# Nanobody mutations against a molluscan fatty-acid binding protein

The target was a cytosolic fatty-acid binding proteins domain-containing protein from Mollusca.

Target sequence: MAEKFVGHWKLEKSDNFDEYMKSMGVNVILRKVGNSITNYEEIRVDGDNWEIYITSTFKNQTLKFKLGEEIDETTMDGRKCKSTFTFEDNKLIQIQKGIKSGECDSHMARHIEGDDTLICTFRNIQKDIATVRTFKRYTP

Starting nanobody, numbered sequentially rather than by an antibody scheme: QVQLQESGGGLVQAGGSLRLSCAVSGIAVSRLVVYWYRQAPGKQRELVAIITLDGFTAYADSAKGRFTISRDNTKNTVYLQMDNLKPEDTAVYYCNADFGLSSYWGQGTQVTVSS

Backbone model:
């Protein structure tokens, strides 16, 4: 149920995130940053319209989208991508397509466990390398 | 408007040191993630160092242990201290920062390391 996604989320842990970033072509400096910083997500849902505010001490990113409609995205490491979001089986699914020749694509799933845990599973489609990032609900 | 200006480049013998400065105007430097890039003739621009909002720093392997990025909020300036310089460090050095959806670049400062 999409309403369970609404709220404020703080990154608790990441599994295999360095290998995922490396597989996506993120340079070593930006991987060191990505492995070291605290990340937050604020999620808002209004029907098919979603907003995800991603904040950190590195960069902030806002994703505003309608389910099923492709958007332009610049990733925190600077890759330009085309992304489409769908909601399936209580998961928010993002297909993030690289624009430049040779860039990989990512299948990015978000789902809720219990009422307080947001699980983000990001998978490089071409190389089948995945990361799991675990967020906990918090009150700002 | 946000502007970045590099200074401190020059000619130095191998083993020597230089400190590059990136003076920031139009915004407090504490609100920026600042990058140092370099570009040697005929080569692609490469990221050398980064300093984040909370002061975390990271370096390219070629620079680690020799280069130090730092930020002075009172002077609104980011520095790149370069020690034990090698001829392969010869390049134009650029500071870069992102703010919102915009990316800002300095004009570059030449560093030449003689053998």
């Amino acid at each position: 149920m999409a309403e369970k996604f609404v709220g404020h989320w703080k990154l608790e842990k990441s599994d295999n995130f360095d290998e995922y970033m490396k597989s996506m072509g993120v340079n070593v400096i930006l991987r060191k940053v990505g492995n070291s910083i605290t990340n937050y997500e604020e999620i808002r849902v209004d029907g098919d319209n979603w907003e995800i505010y991603i904040t950190s001490t590195f960069k902030n990113q806002t994703l505003k989208f309608k389910l099923g409609e492709e958007i332009d995205e610049t990733t925190m490491d600077g890759r330009k991508c085309k992304s489409t979001f769908t909601f399936e089986d209580n998961k928010l699914i993002q297909i993030q397509k690289g624009i430049k020749s040779g860039e990989c694509d990512s299948h990015m799933a978000r789902h809720i466990e219990g009422d307080d845990t947001l699980i983000c599973t990001f998978r490089n489609i071409q190389k089948d390398i995945a990361t799991v990032r675990t967020f906990k609900r918090y009150t700002p | 408007q946000v502007q970045l200006q590099e200074s401190g480049g020059g000619l130095v013998q191998a083993g020597g040191s230089l400190r590059l400065s990136c003076a920031v105007s139009g915004i407090a430097v504490s609100r920026l993630v600042v990058y140092w890039y370099r570009q040697a003739p005929g080569k692609q621009r490469e990221l050398v160092a980064i300093i984040t909002l909370d002061g975390f720093t990271a370096y390219a392997d070629s620079a680690k242990g020799r280069f130090t990025i730092s930020r002075d909020n009172t002077k609104n300036t980011v520095y790149l201290q370069m020690d034990n310089l090698k001829p392969e460090d010869t390049a134009v050095y650029y500071c870069n920062a992102d703010f919102g959806l915009s990316s800002y670049w300095g004009q570059g400062t030449q560093v030449t390391v003689s053998s």

No experiments were used; all structures and binding effects were computational predictions.

## 1. Thr52Glu

Binder Thr52, in CDR2, rested against target Val33. Given Thr52Glu, the variant was expected to fall short of the starting design in binding the target. It had no reliable placement, so its contacts were unknown. A carboxylate beside a nonpolar valine probably paid a price for shedding water.

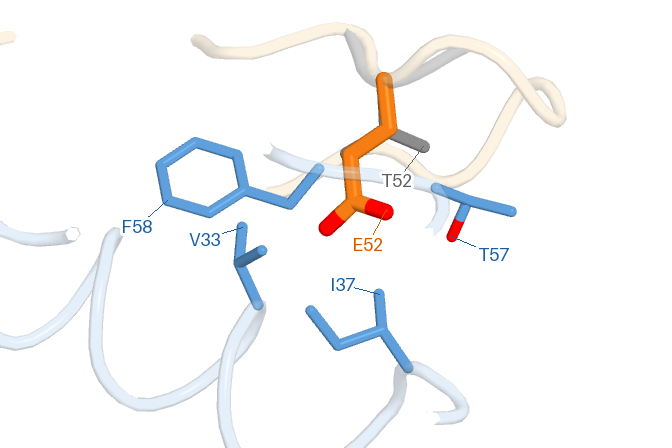
Thr52Glu overlaid on the earlier pose, with the old side chain gray, the new one orange, and target Val33, Ile37, Thr57 and Phe58 blue. In every panel, a dashed line is a polar contact in that particular model; some don't hold up in repeat predictions, and the text doesn't count them.

## 2. Tyr59Asn

Binder Tyr59, in CDR2, only grazed target Ile29 and Lys32. With Tyr59Asn, the binder was predicted to bind more avidly, and it became the current lead. Asn59 made a backbone hydrogen bond to target Lys32, and binder Lys64 no longer sat near that lysine. Either the bond or the reduced repulsion could have helped.

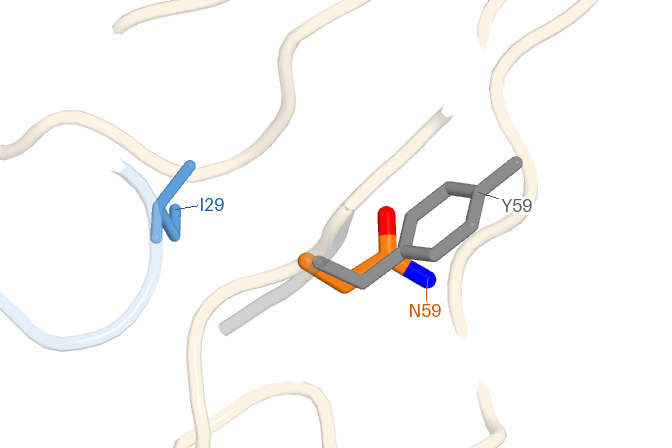
Tyr59Asn beside target Ile29.

## 3. Tyr35Arg, Leu53Asp and Asn59Ser

Binder Tyr35 lay against target Phe58, Leu53 touched target Thr57 and paired with its backbone, and Asn59 hydrogen-bonded to target Lys32. Predicted engagement of the target by this variant waned sharply. No dependable complex emerged. Two new charges at packing positions may have been costly, though no mutation was isolated.

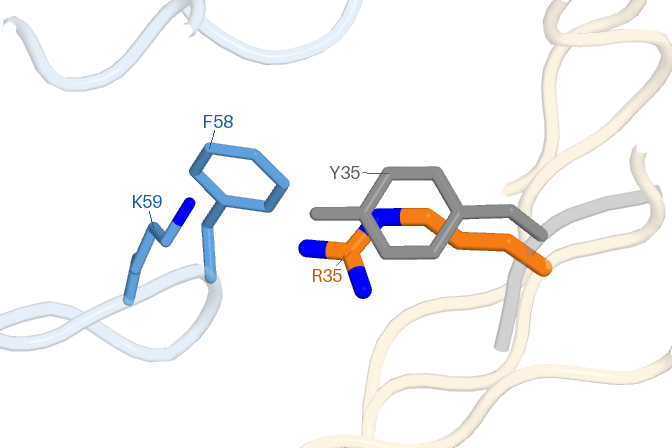
Tyr35Arg with target Phe58 and Lys59.

## 4. Ala58Tyr

Binder Ala58, in CDR2, nestled against Lys32 on a target helix. All told, the Ala58Tyr variant bound far more weakly than the current lead in the model. Its position on the target was uncertain. A phenol ring probably could not fit where a methyl group had met the helix.

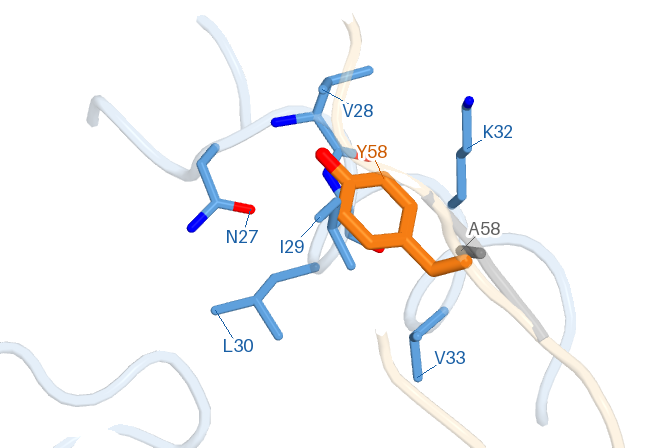
Ala58Tyr overlaid on the earlier pose, near target Ile29, Lys32 and Val33.

## 5. Thr52His

Binder Thr52 still contacted target Val33. Given Thr52His, the variant was expected to fall far short of the current lead in binding. It could not be placed with confidence. Like glutamate, histidine is polar and larger than threonine, which suggested that this combination suited the site poorly.

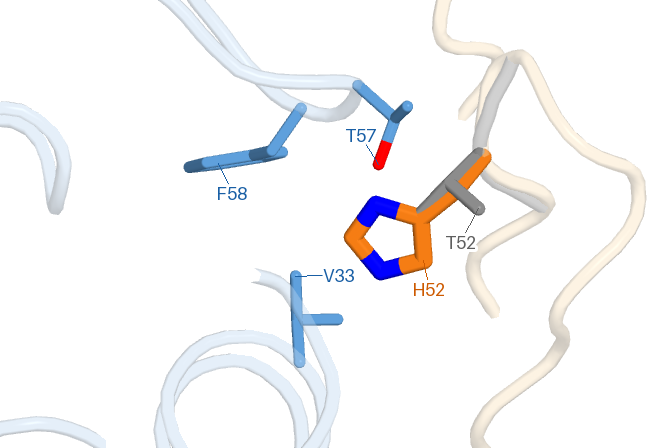
Thr52His overlaid on the earlier pose, with target Val33, Thr57 and Phe58.

## 6. Ile50Val, Leu53Ile and Phe56Tyr

In the binder's CDR2, Ile50 touched target Ile29, Val33 and Phe58, Leu53 met target Thr57, and Phe56 covered target Lys32, Val33 and Ser36. With these three mutations, the binder was predicted to bind less avidly than the current lead. Its contacts could not be established. Even conservative changes may have disturbed a close fit, since valine removes a carbon and tyrosine adds a hydroxyl.

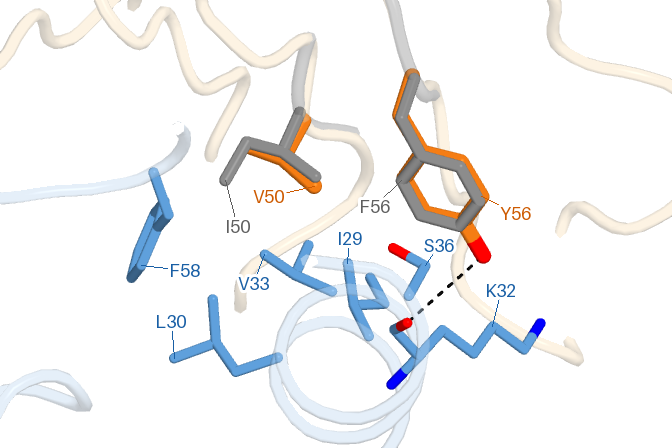
Phe56Tyr and Ile50Val among target Ile29, Lys32, Val33, Ser36 and Phe58.

## 7. Leu53Ile

Binder Leu53 leaned on target Thr57, and their backbones shared a hydrogen bond. Computed engagement of the target by the Leu53Ile variant waned relative to the current lead. Ile53 only brushed that threonine, and the bond was gone. Isoleucine branches nearer the backbone than leucine, which may have hindered the pairing here and contributed to the previous result.

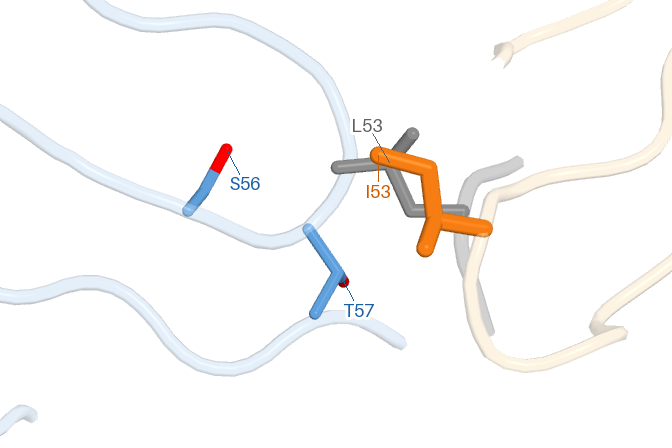
Leu53Ile beside target Ser56 and Thr57.

## 8. Val33Thr, Thr52Ile and Asn59Tyr

Binder Val33, in CDR1, touched target Phe58, Thr52 touched target Val33, and Asn59 hydrogen-bonded to target Lys32. All told, the variant was predicted to bind far more strongly, and it became the current lead.

Binder Thr33 kept the contact with target Phe58 and added a hydrogen bond to its backbone. Binder Ile52 reached target Val33, Thr57 and Phe58. The restored Tyr59 gave up the bond to target Lys32, which also lost a salt bridge with binder Asp61 and again lay near binder Lys64. Binder Tyr35 drew back from target Phe58. The new hydrogen bond and broader nonpolar packing probably outweighed these losses, although neither was tested alone.

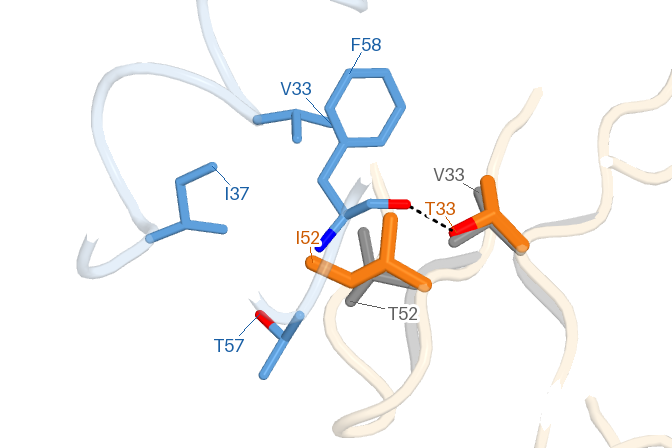
Thr52Ile and Val33Thr with target Val33, Ile37, Thr57 and Phe58.

## 9. Phe56Glu

The ring of binder Phe56 lay across target Lys32, Val33 and Ser36. Given Phe56Glu, the variant was expected to bind far less well than the current lead. Glu56 made no lasting contact, binder Asp54 lost its hydrogen bond to target Thr57, and binder Lys64 moved away from target Lys32. Any attraction between glutamate and the target lysine apparently could not replace the ring's packing.

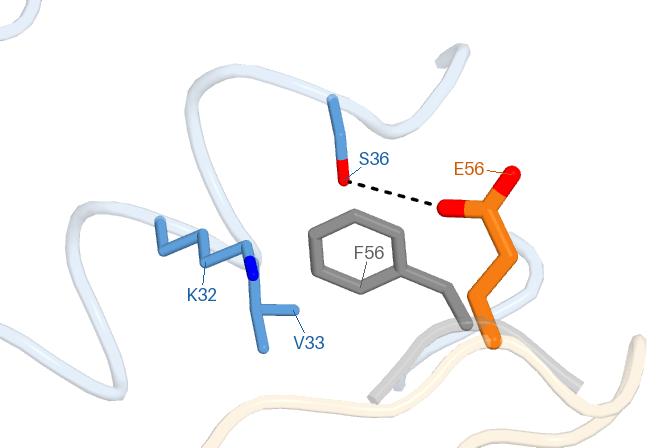
Phe56Glu with target Lys32, Val33 and Ser36.

## 10. Tyr35Asp, Ile52Val and Ala58Gly

Binder Tyr35 skimmed target Phe58 and Lys59, Ile52 contacted target Val33, Thr57 and Phe58, and Ala58 met target Lys32. With these mutations, the binder was predicted to bind much less avidly than the current lead. No trustworthy arrangement was found. All three side chains shrank, so lost packing was a plausible shared cause.

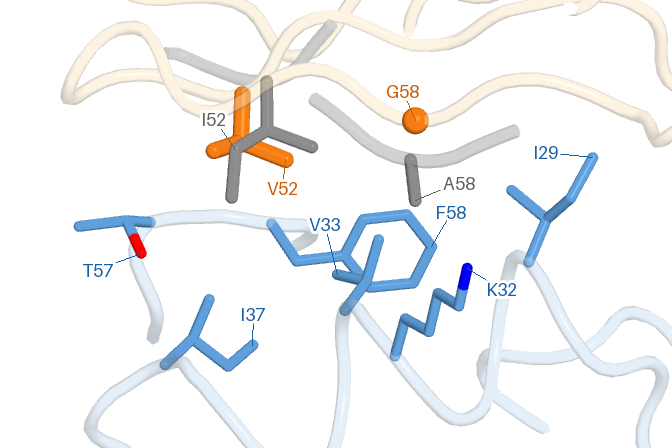
Ile52Val and Ala58Gly among target Ile29, Lys32, Val33, Thr57 and Phe58.

## 11. Ala58Trp

Binder Ala58 still sat against target Lys32. Modelled engagement of the target by the Ala58Trp variant dropped far below that of the current lead. The complex was too uncertain to show contacts. Together with the tyrosine result, this suggested that there was no room for a large ring.

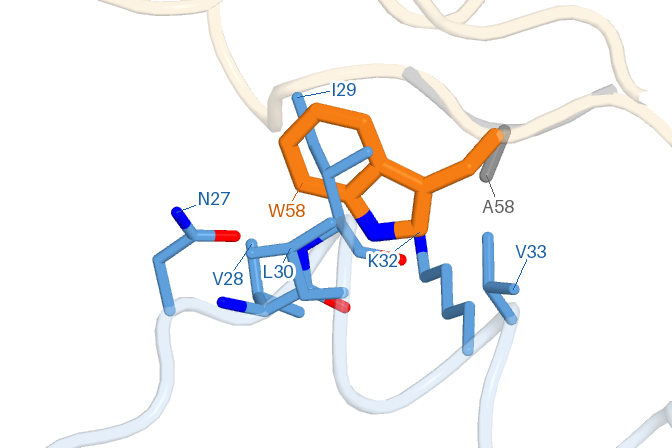
Ala58Trp overlaid on the earlier pose, near target Ile29, Lys32 and Val33.

## 12. Ile52Thr, Leu53Tyr and Asp98Trp

Binder Ile52 spanned target Val33, Thr57 and Phe58, Leu53 paired with target Thr57, and Asp98, in CDR3, formed a salt bridge with target Lys59. All told, the variant was computed to bind far more weakly than the current lead. It had no convincing placement. Less nonpolar surface at position 52, more bulk at 53 and the missing charge at 98 could each have contributed.

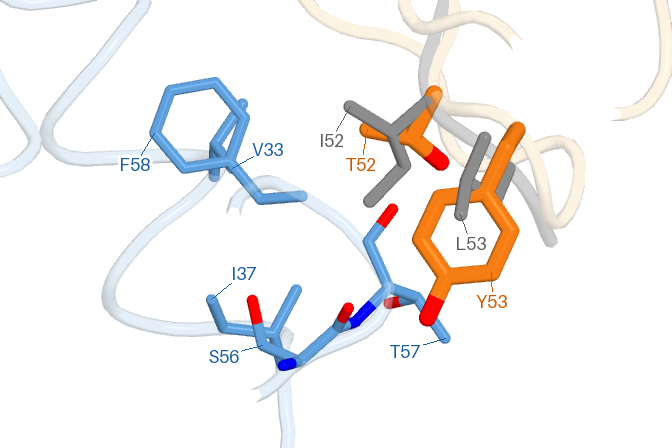
Ile52Thr and Leu53Tyr overlaid on the earlier pose, with target Val33, Ser56, Thr57 and Phe58.

## 13. Arg31Lys, Tyr59Ser and Ser102Gly

Binder Arg31 and Ser102 had no stable contact with the target, while Tyr59 lightly touched target Ile29 and Lys32. Given these mutations, the variant was expected to surpass the current lead in binding, and it took over that role.

The new residues' contacts were essentially unchanged and did not explain the gain. However, target Lys32 regained its salt bridge with binder Asp61 and was no longer close to binder Lys64. As with asparagine, a smaller residue at binder position 59 may have allowed better charge pairing, but the other two mutations could also have mattered.

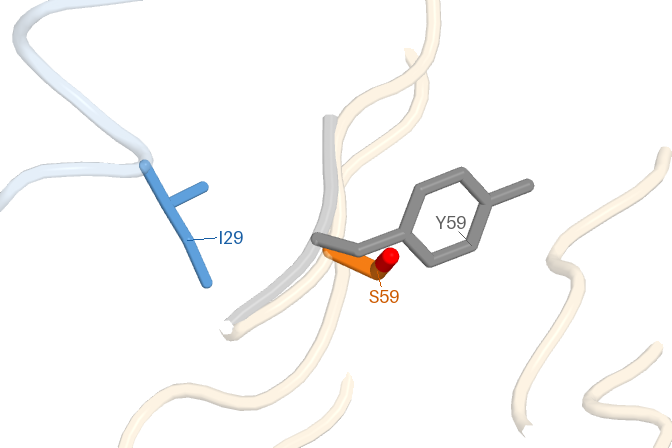
Tyr59Ser beside target Ile29.

## 14. Tyr35Met, Ile50Tyr and Asp54Asn

Binder Tyr35 grazed target Leu30, Phe58 and Lys59, Ile50 sat among target Ile29, Val33 and Phe58, and Asp54 hydrogen-bonded to target Thr57. Predicted engagement by this variant waned steeply compared with the current lead. Its binding geometry was unresolved. Tyrosine may have crowded the nonpolar site around binder position 50, though its effect could not be separated from the others.

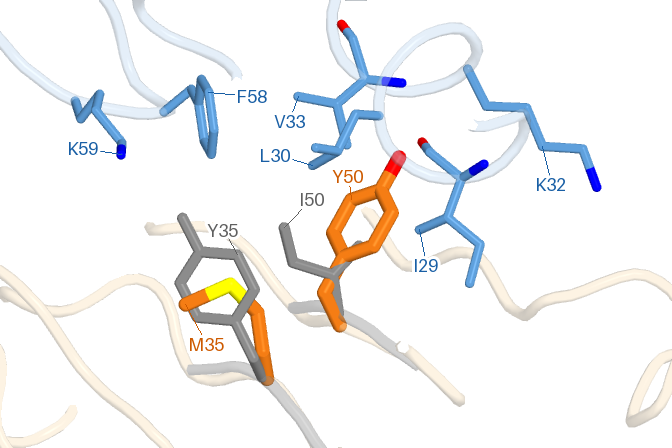
Ile50Tyr and Tyr35Met overlaid on the earlier pose, with target Ile29, Leu30, Val33, Phe58 and Lys59.

## 15. Leu53Thr, Phe56Trp and Asp98Gln

Binder Leu53 paired with target Thr57, Phe56 covered target Lys32, Val33 and Ser36, and Asp98 bridged to target Lys59. With these mutations, the binder was expected to bind far less avidly than the current lead. No reliable contacts could be read. Threonine branches like the isoleucine tried at position 53, tryptophan needs more room, and glutamine cannot form a salt bridge, so any of them might have hurt.

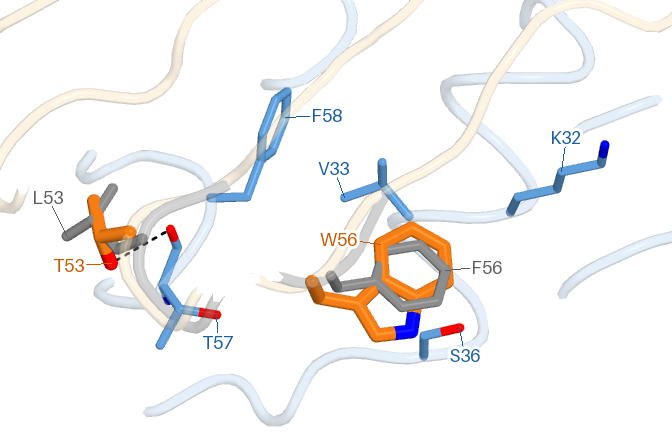
Phe56Trp and Leu53Thr with target Lys32, Val33, Ser36, Thr57 and Phe58.

## 16. Phe56His

Binder Phe56 rested on target Lys32, Val33 and Ser36. All told, the Phe56His variant was predicted to bind far more weakly than the current lead. His56 held no consistent contact with the target. An aromatic ring alone seemed insufficient, probably because imidazole is smaller and more polar than a phenyl group.

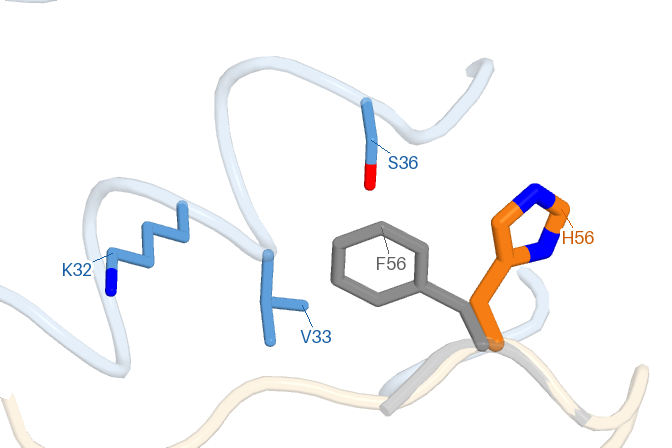
Phe56His with target Lys32, Val33 and Ser36.

## The best design and what the predictions favored

Variant 13 was the best overall, carrying Arg31Lys, Val33Thr, Thr52Ile, Tyr59Ser and Ser102Gly. Its interface was modelled with confidence, and it was predicted to bind far more strongly than the starting design.

Final sequence: QVQLQESGGGLVQAGGSLRLSCAVSGIAVSKLTVYWYRQAPGKQRELVAIIILDGFTASADSAKGRFTISRDNTKNTVYLQMDNLKPEDTAVYYCNADFGLGSYWGQGTQVTVSS

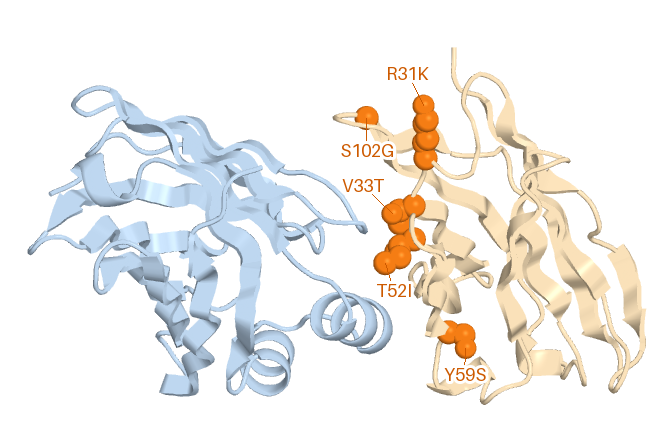
The whole final complex, with the target pale blue, the binder pale orange and side chains that differ from the start as orange spheres.

The predictions favored a close nonpolar fit over target Ile29, Leu30, Val33 and Phe58, supplied by binder Leu47, Ile50 and Ile52. Along the target helix, they favored phenylalanine at binder position 56 and a small alanine at 58.

Polar contacts surrounded this core. Binder Thr33 hydrogen-bonded to the backbone of target Phe58, while binder Asp54 and the Leu53 backbone held target Thr57. Binder Asp61 and Asp98 paired with target Lys32 and Lys59, respectively, and a small polar residue at binder position 59 appeared to suit the first pairing.

Single mutations argued against glutamate or histidine at binder positions 52 and 56, large rings at 58, and isoleucine at 53. Replacements of binder Tyr35, Ile50, Asp54 and Asp98 were tried only in combinations, so the predictions supported keeping those residues less firmly.